# Design review: a minibinder for a Methylobacterium Crp/Fnr regulator

The target was a putative transcriptional regulator of the Crp/Fnr family from Methylobacterium, and the sequence used may represent one domain of it. Its binding site combined a long helix bearing aromatic and aliphatic side chains, strands carrying several basic residues, and a partly hydrophobic loop.

Target sequence: MYNRLIRRLEHAGVLSGVEIKALQDVNLRERFVVARSDVYDNDFADNVHLILGGFACRYKLWADGNRRIISLIVPGDLCDGHVPMPFVFQNRVAALTTCKVADIPRQTMVELINTYPRIARALWWVTLVKLSTMQAWLANMGREADKRIAHFFCELLVRLHAVGLADESSYEFNLTQSDLGEIFGLSNVHVNRVLKSLKDADLLIVANRRVTIPDVERLERFAEFDPGYLSGTLSFGEGIRHEA

Starting binder, 74 residues: SDLDEMREQLMEKVKEIKEEAKKNGKGGFDPELKEYLKEELLEIMAMFFSFFGGEDPEEAEEFIRKVKEFLDED

All structures and binding effects described here were computed, and none was measured.

In the starting model, binder helices 1 and 2 lay against the target's long helix, from Trp124 to Met141. Helix 2 also reached the target's strands, where binder Glu39 paired with target Lys60, and binder Glu40 and Glu43 with target Arg58. Each design made one replacement in the working design, meaning the best sequence up to that point, and was compared with it.

## Y36M

With Y36M made in helix 2, recognition of the target was predicted to improve. Binder Tyr36 had rested against Lys60, Trp62 and Ile70 on the target's strands. Methionine kept all of these neighbours and also reached target Arg68. A flexible, unbranched side chain may have fitted among the hydrophobic groups and the hydrocarbon stems of the basic residues more easily than a rigid ring. Y36M was carried forward into the working design.

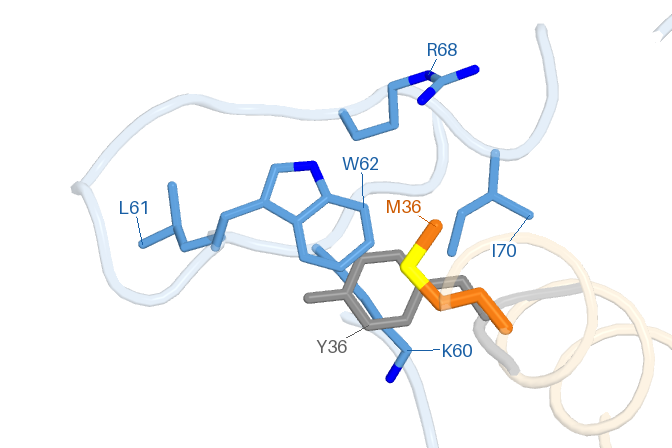
Y36M, with the old side chain in gray, the new one in orange, and target Lys60, Leu61, Trp62, Arg68 and Ile70 in blue. Dashes in these pictures mark polar contacts in a single prediction; the text counts only contacts that most of the models share.

## F48Y

The computed result for F48Y, in helix 2, was weaker binding. Binder Phe48 had sat against Leu123, Trp124 and Thr127 of the target's long helix, whereas tyrosine retained only Trp124. The added hydroxyl needs room and a hydrogen-bond partner, and this largely nonpolar patch probably accommodated it poorly. Phe48 was retained.

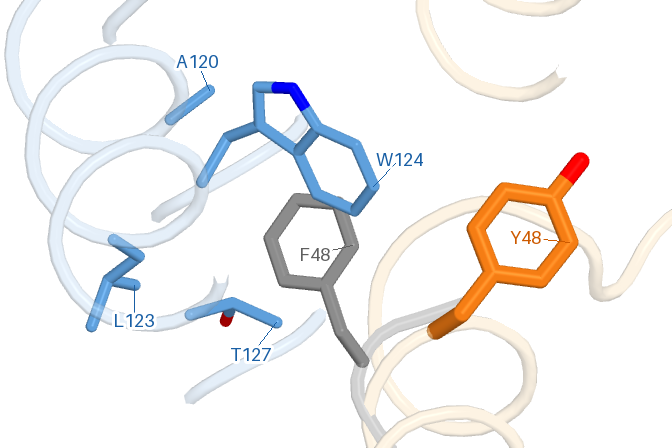
F48Y beside target Ala120, Leu123, Trp124 and Thr127.

## M36W

The M36W variant was expected to bind more weakly than the working design. Tryptophan met the same target residues as methionine, namely Lys60, Trp62, Arg68 and Ile70, so its bulk brought no new partner. Further along helix 2, binder Glu39, Leu42 and Met45 lost their respective contacts with target Phe89, Val88 and Leu131. With both tyrosine and tryptophan behind methionine, the position appeared to prefer a slim, adaptable side chain. Met36 stayed.

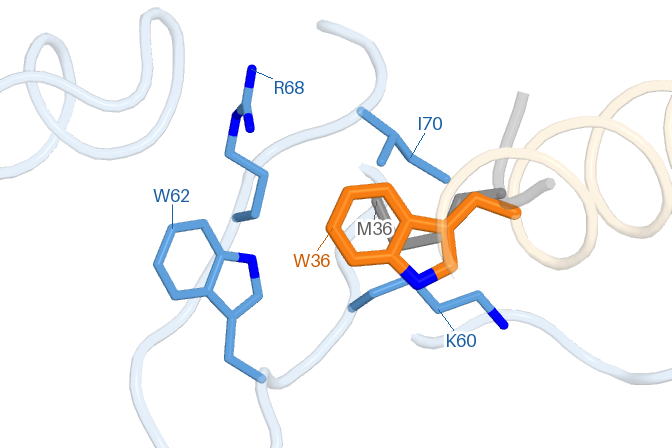
M36W among target Lys60, Trp62, Arg68 and Ile70.

## E20Y

With E20Y in helix 1, predicted recognition deteriorated sharply. Binder Glu20 had lain against target Leu138 and Ala139, near the end of the long helix, and tyrosine touched only Ala139. Glutamate can pack through its methylene groups while leaving its charge in water, an arrangement the ring may have been unable to copy. The small local change did not fully explain so large a loss. The replacement was dropped.

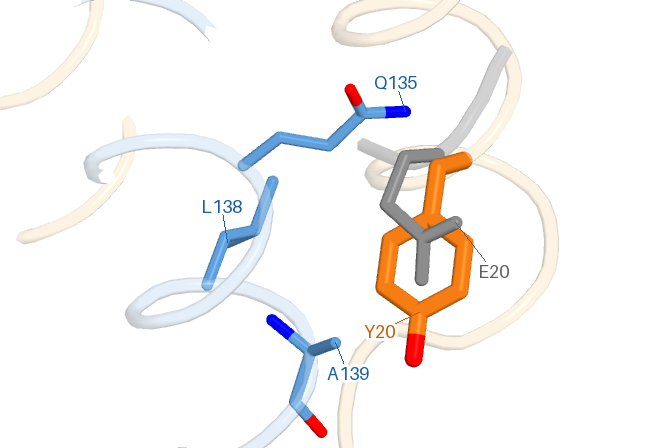
E20Y near target Gln135, Leu138 and Ala139.

## A46Q

Much weaker binding was computed for A46Q. Binder Ala46, in helix 2, had faced the target's loop and touched Val88. Glutamine gave up that contact and only grazed target His82 and Val83. A likely reading was that the loop approached the helix too closely to house a long polar side chain, whose amide found no compensating hydrogen bond there. Ala46 remained.

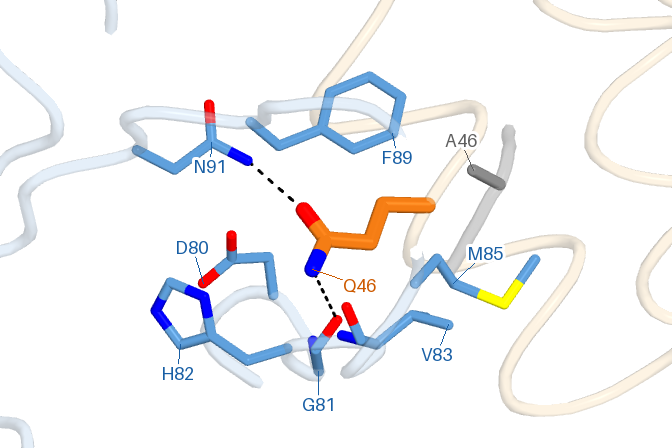
A46Q against the target loop, including His82, Val83, Met85 and Phe89.

## M6Q

The M6Q variant was expected to bind far more weakly than the working design. At this position early in helix 1, both methionine and glutamine contacted target Trp124. The two are similar in length, but an amide is costlier to remove from water than a thioether and probably made a poorer cover for the indole ring. At a distance, binder Phe29 also lost target Leu138 and Met141. Met6 was kept.

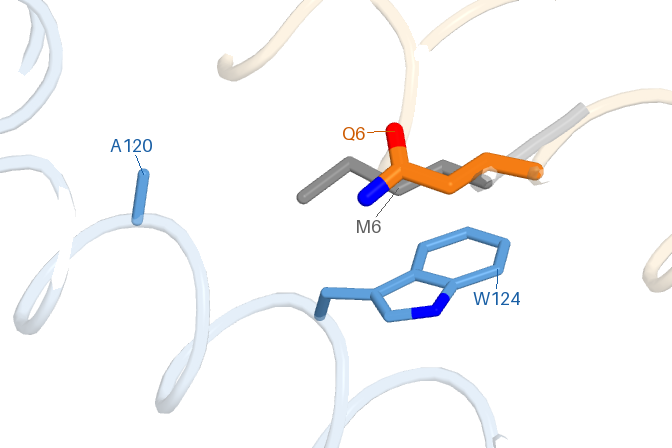
M6Q with target Ala120 and Trp124.

## L41R

Once L41R was made in helix 2, recognition was predicted to deteriorate greatly. Binder Leu41 had nestled against target Leu131 and Met134, in the middle of the long helix's hydrophobic face. The arginine variant could not be placed reliably on the target, so its contacts could not be described. Burying a charge among nonpolar residues was a plausible cause, and the working design kept Leu41.

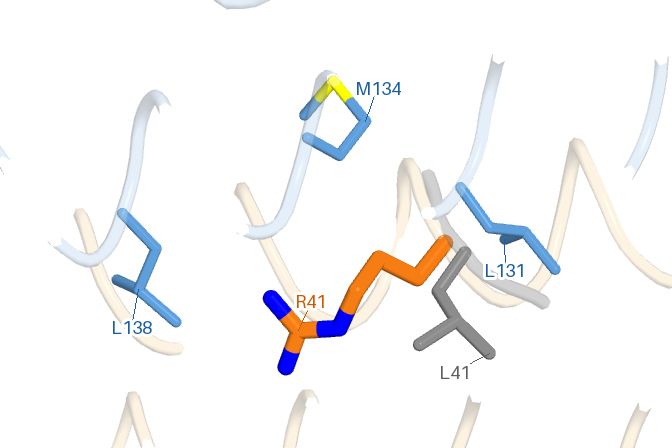
L41R with target Leu131, Met134 and Leu138.

## L42V

For L42V, in helix 2, the computation gave weaker binding. Both side chains touched Val88 in the target's loop, so the direct contact did not explain the difference. Valine is shorter and branches next to the backbone, which suits a helix less well and may have altered how the binder sat. Elsewhere, target Leu138 lost binder Phe29 while gaining binder Ala21 and Leu33. The replacement was not adopted.

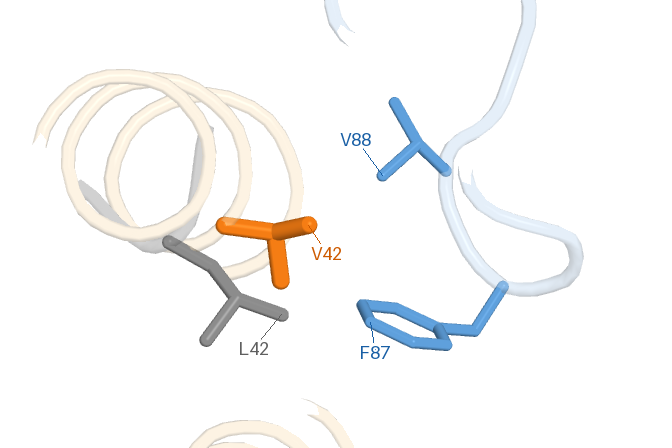
L42V beside target Phe87 and Val88.

## D30E

The D30E variant was expected to bind about as tightly as the working design. Binder Asp30, in the loop before helix 2, had only brushed target Trp62. The longer glutamate formed a salt bridge with target Arg68. Water competes for charges at the rim of an interface, and ordering a flexible side chain has a cost, which may be why the new pair brought no clear benefit. Asp30 stayed.

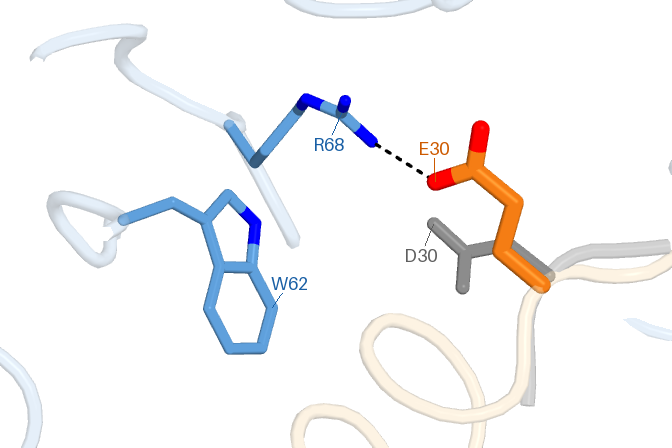
D30E near target Trp62 and Arg68.

## L10Q

With L10Q in helix 1, modelled recognition deteriorated. Binder Leu10 had contacted target Trp124. Glutamine preserved that contact, reached target Leu128 and formed a hydrogen bond to target Thr127. These additions may not have repaid the cost of partly burying a flexible amide, and binder Glu40 also lost a hydrogen bond to target Asn91. The replacement was set aside.

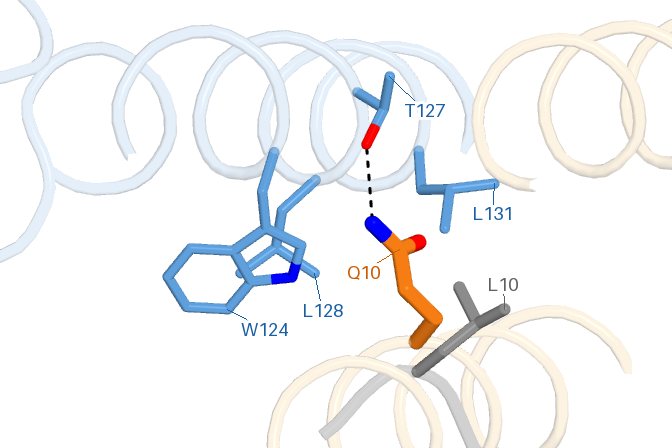
L10Q facing target Trp124, Thr127, Leu128 and Leu131.

## A46I

The computed outcome of A46I was much weaker binding. Isoleucine kept alanine's contact with target Val88 and added Val83, while binder Phe29 lost target Leu138 and Met141. Since polar glutamine and nonpolar isoleucine both fared badly, size was a likelier cause than polarity. Extra bulk may have wedged helix 2 against the target's loop and shifted the binder. Ala46 again remained.

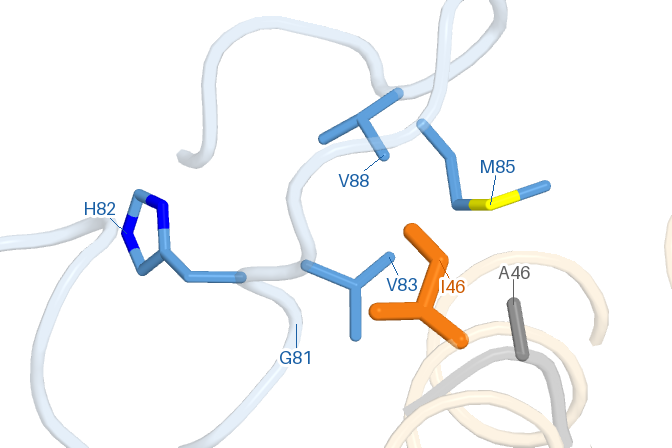
A46I against target Gly81, His82, Val83, Met85 and Val88.

## L10V

The L10V variant was expected to hold the target about as tightly as the working design. Valine touched target Trp124 just as leucine had. Shortening this nonpolar side chain cost little, suggesting that leucine's extra reach contributed little at this point on helix 1. The working design was unchanged.

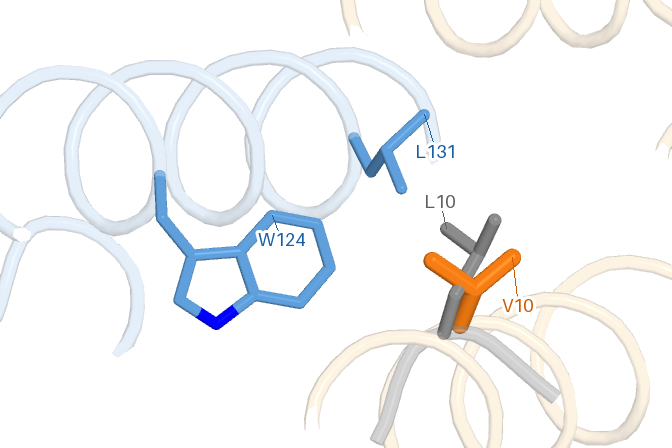
L10V with target Trp124 and Leu131.

## I64M

With I64M in helix 3, recognition was predicted to continue essentially unaltered. Isoleucine and methionine both lay against Met85 and Phe87 of the target's loop. This patch seemed to accept either hydrophobic shape, and Ile64 was left in place.

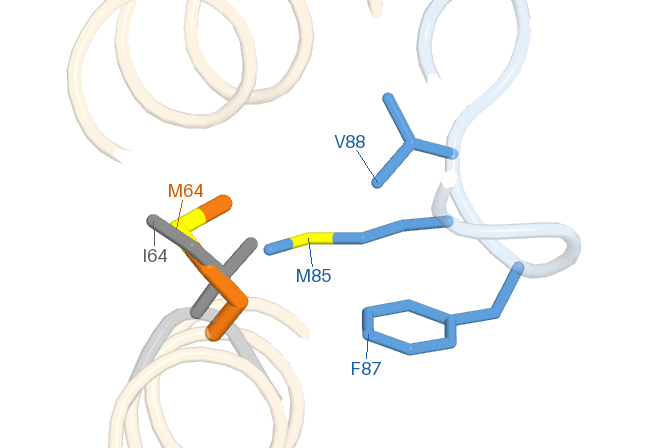
I64M beside target Met85, Phe87 and Val88.

## L10H

Tighter binding was computed for L10H. Where leucine had touched only target Trp124, histidine packed against target Thr127, Leu128 and Leu131. It also formed hydrogen bonds to Thr127 and to the target backbone at Trp124 and Leu128. Nearby on helix 1, binder Leu3, Met6 and Gln9 gained contacts with target Trp124, Trp125 and Leu128, respectively, although binder Lys13 lost its hydrogen bond to target Ser132.

Glutamine had also bonded to target Thr127, so that bond alone could not account for the gain. The compact, rigid imidazole probably combined polar contacts and close packing in a way that leucine, valine and glutamine could not. L10H joined Y36M in the working design.

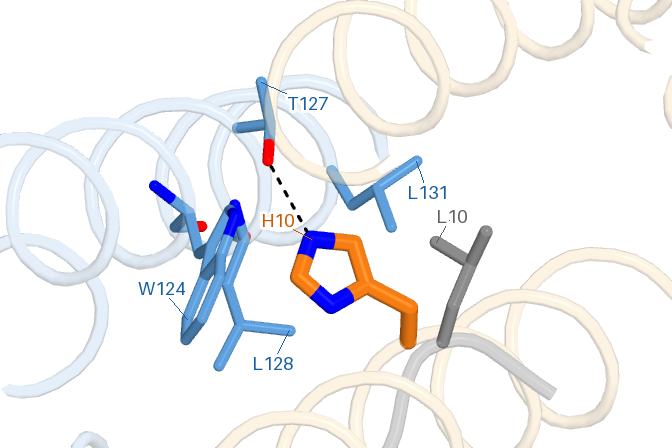
L10H facing target Trp124, Thr127, Leu128 and Leu131.

## E43N

The E43N variant was expected to bind more weakly than the updated working design. Binder Glu43, in helix 2, had leaned on target Arg58 and formed a salt bridge with it. The shorter, neutral asparagine instead made a hydrogen bond to the backbone of target Phe89. That bond apparently did not make up for the lost charge pairing with the basic strands. Glu43 was retained.

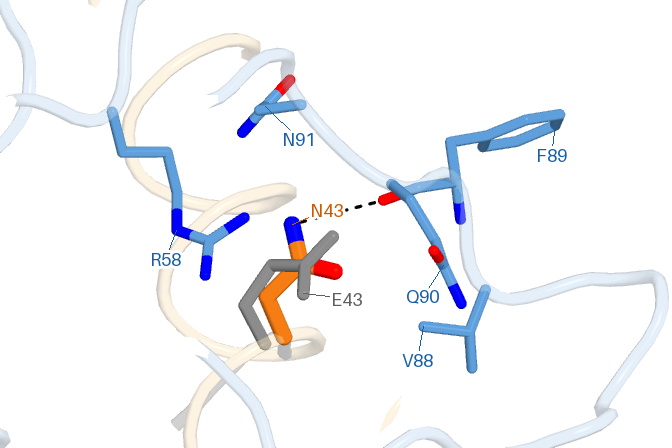
E43N near target Arg58, Val88, Phe89, Gln90 and Asn91.

## S50T

With S50T near the end of helix 2, predicted recognition deteriorated. Binder Ser50 had fitted against target Gly81, His82 and Val83, with hydrogen bonding to His82 that involved the backbone of each chain. Threonine lost these interactions and made only glancing contact with target Pro84, Met85 and Arg106. Binder His10 also lost its bond to the backbone of target Trp124. The extra methyl group probably prevented the loop's close approach, and Ser50 stayed.

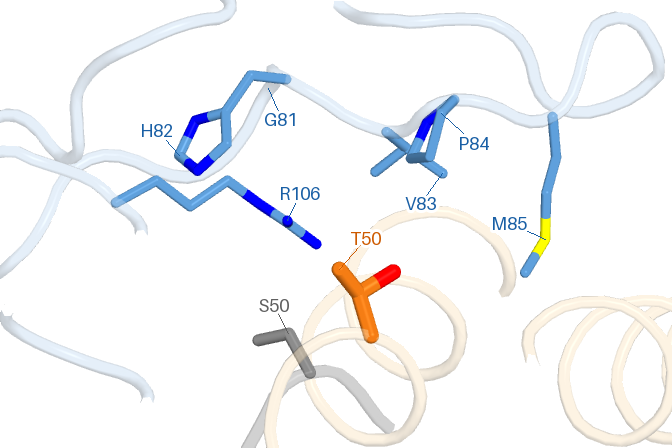
S50T with target residues Gly81 to Met85 and Arg106.

## The final design

The best design carried Y36M and L10H. It was predicted to bind far better than the starting sequence, and its interface was modelled with confidence.

Final sequence: SDLDEMREQHMEKVKEIKEEAKKNGKGGFDPELKEMLKEELLEIMAMFFSFFGGEDPEEAEEFIRKVKEFLDED

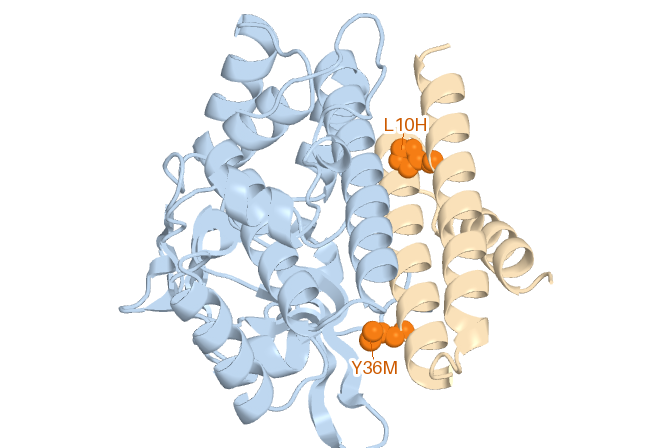
The whole final complex, with the target in pale blue, the binder in pale orange, and the side chains introduced by L10H and Y36M as orange spheres.

## What this target wants from a binder

Along the target's long helix, the predictions favored nonpolar side chains at binder Met6, Leu41 and Phe48, where an amide, a charge and a hydroxyl, respectively, were penalized. Binder Ile44, Met47 and Phe51 also covered this surface but were not varied. Position 10 did best with histidine, which both packed and formed hydrogen bonds. Near the helix's far end, binder Glu20 was strongly preferred to tyrosine.

At the target's strands, the predictions favored flexible methionine over aromatic rings at binder position 36, and an acidic residue at position 43 opposite target Arg58. Binder Glu39 and Glu40 supplied further salt bridges that went untested, whereas adding one from position 30 made little difference.

Against the target's loop, the predictions preferred leucine to valine at binder position 42 and accepted either isoleucine or methionine at position 64. Most clearly, they favored keeping binder Ala46 and Ser50 small, since every larger side chain tried at those positions weakened computed binding.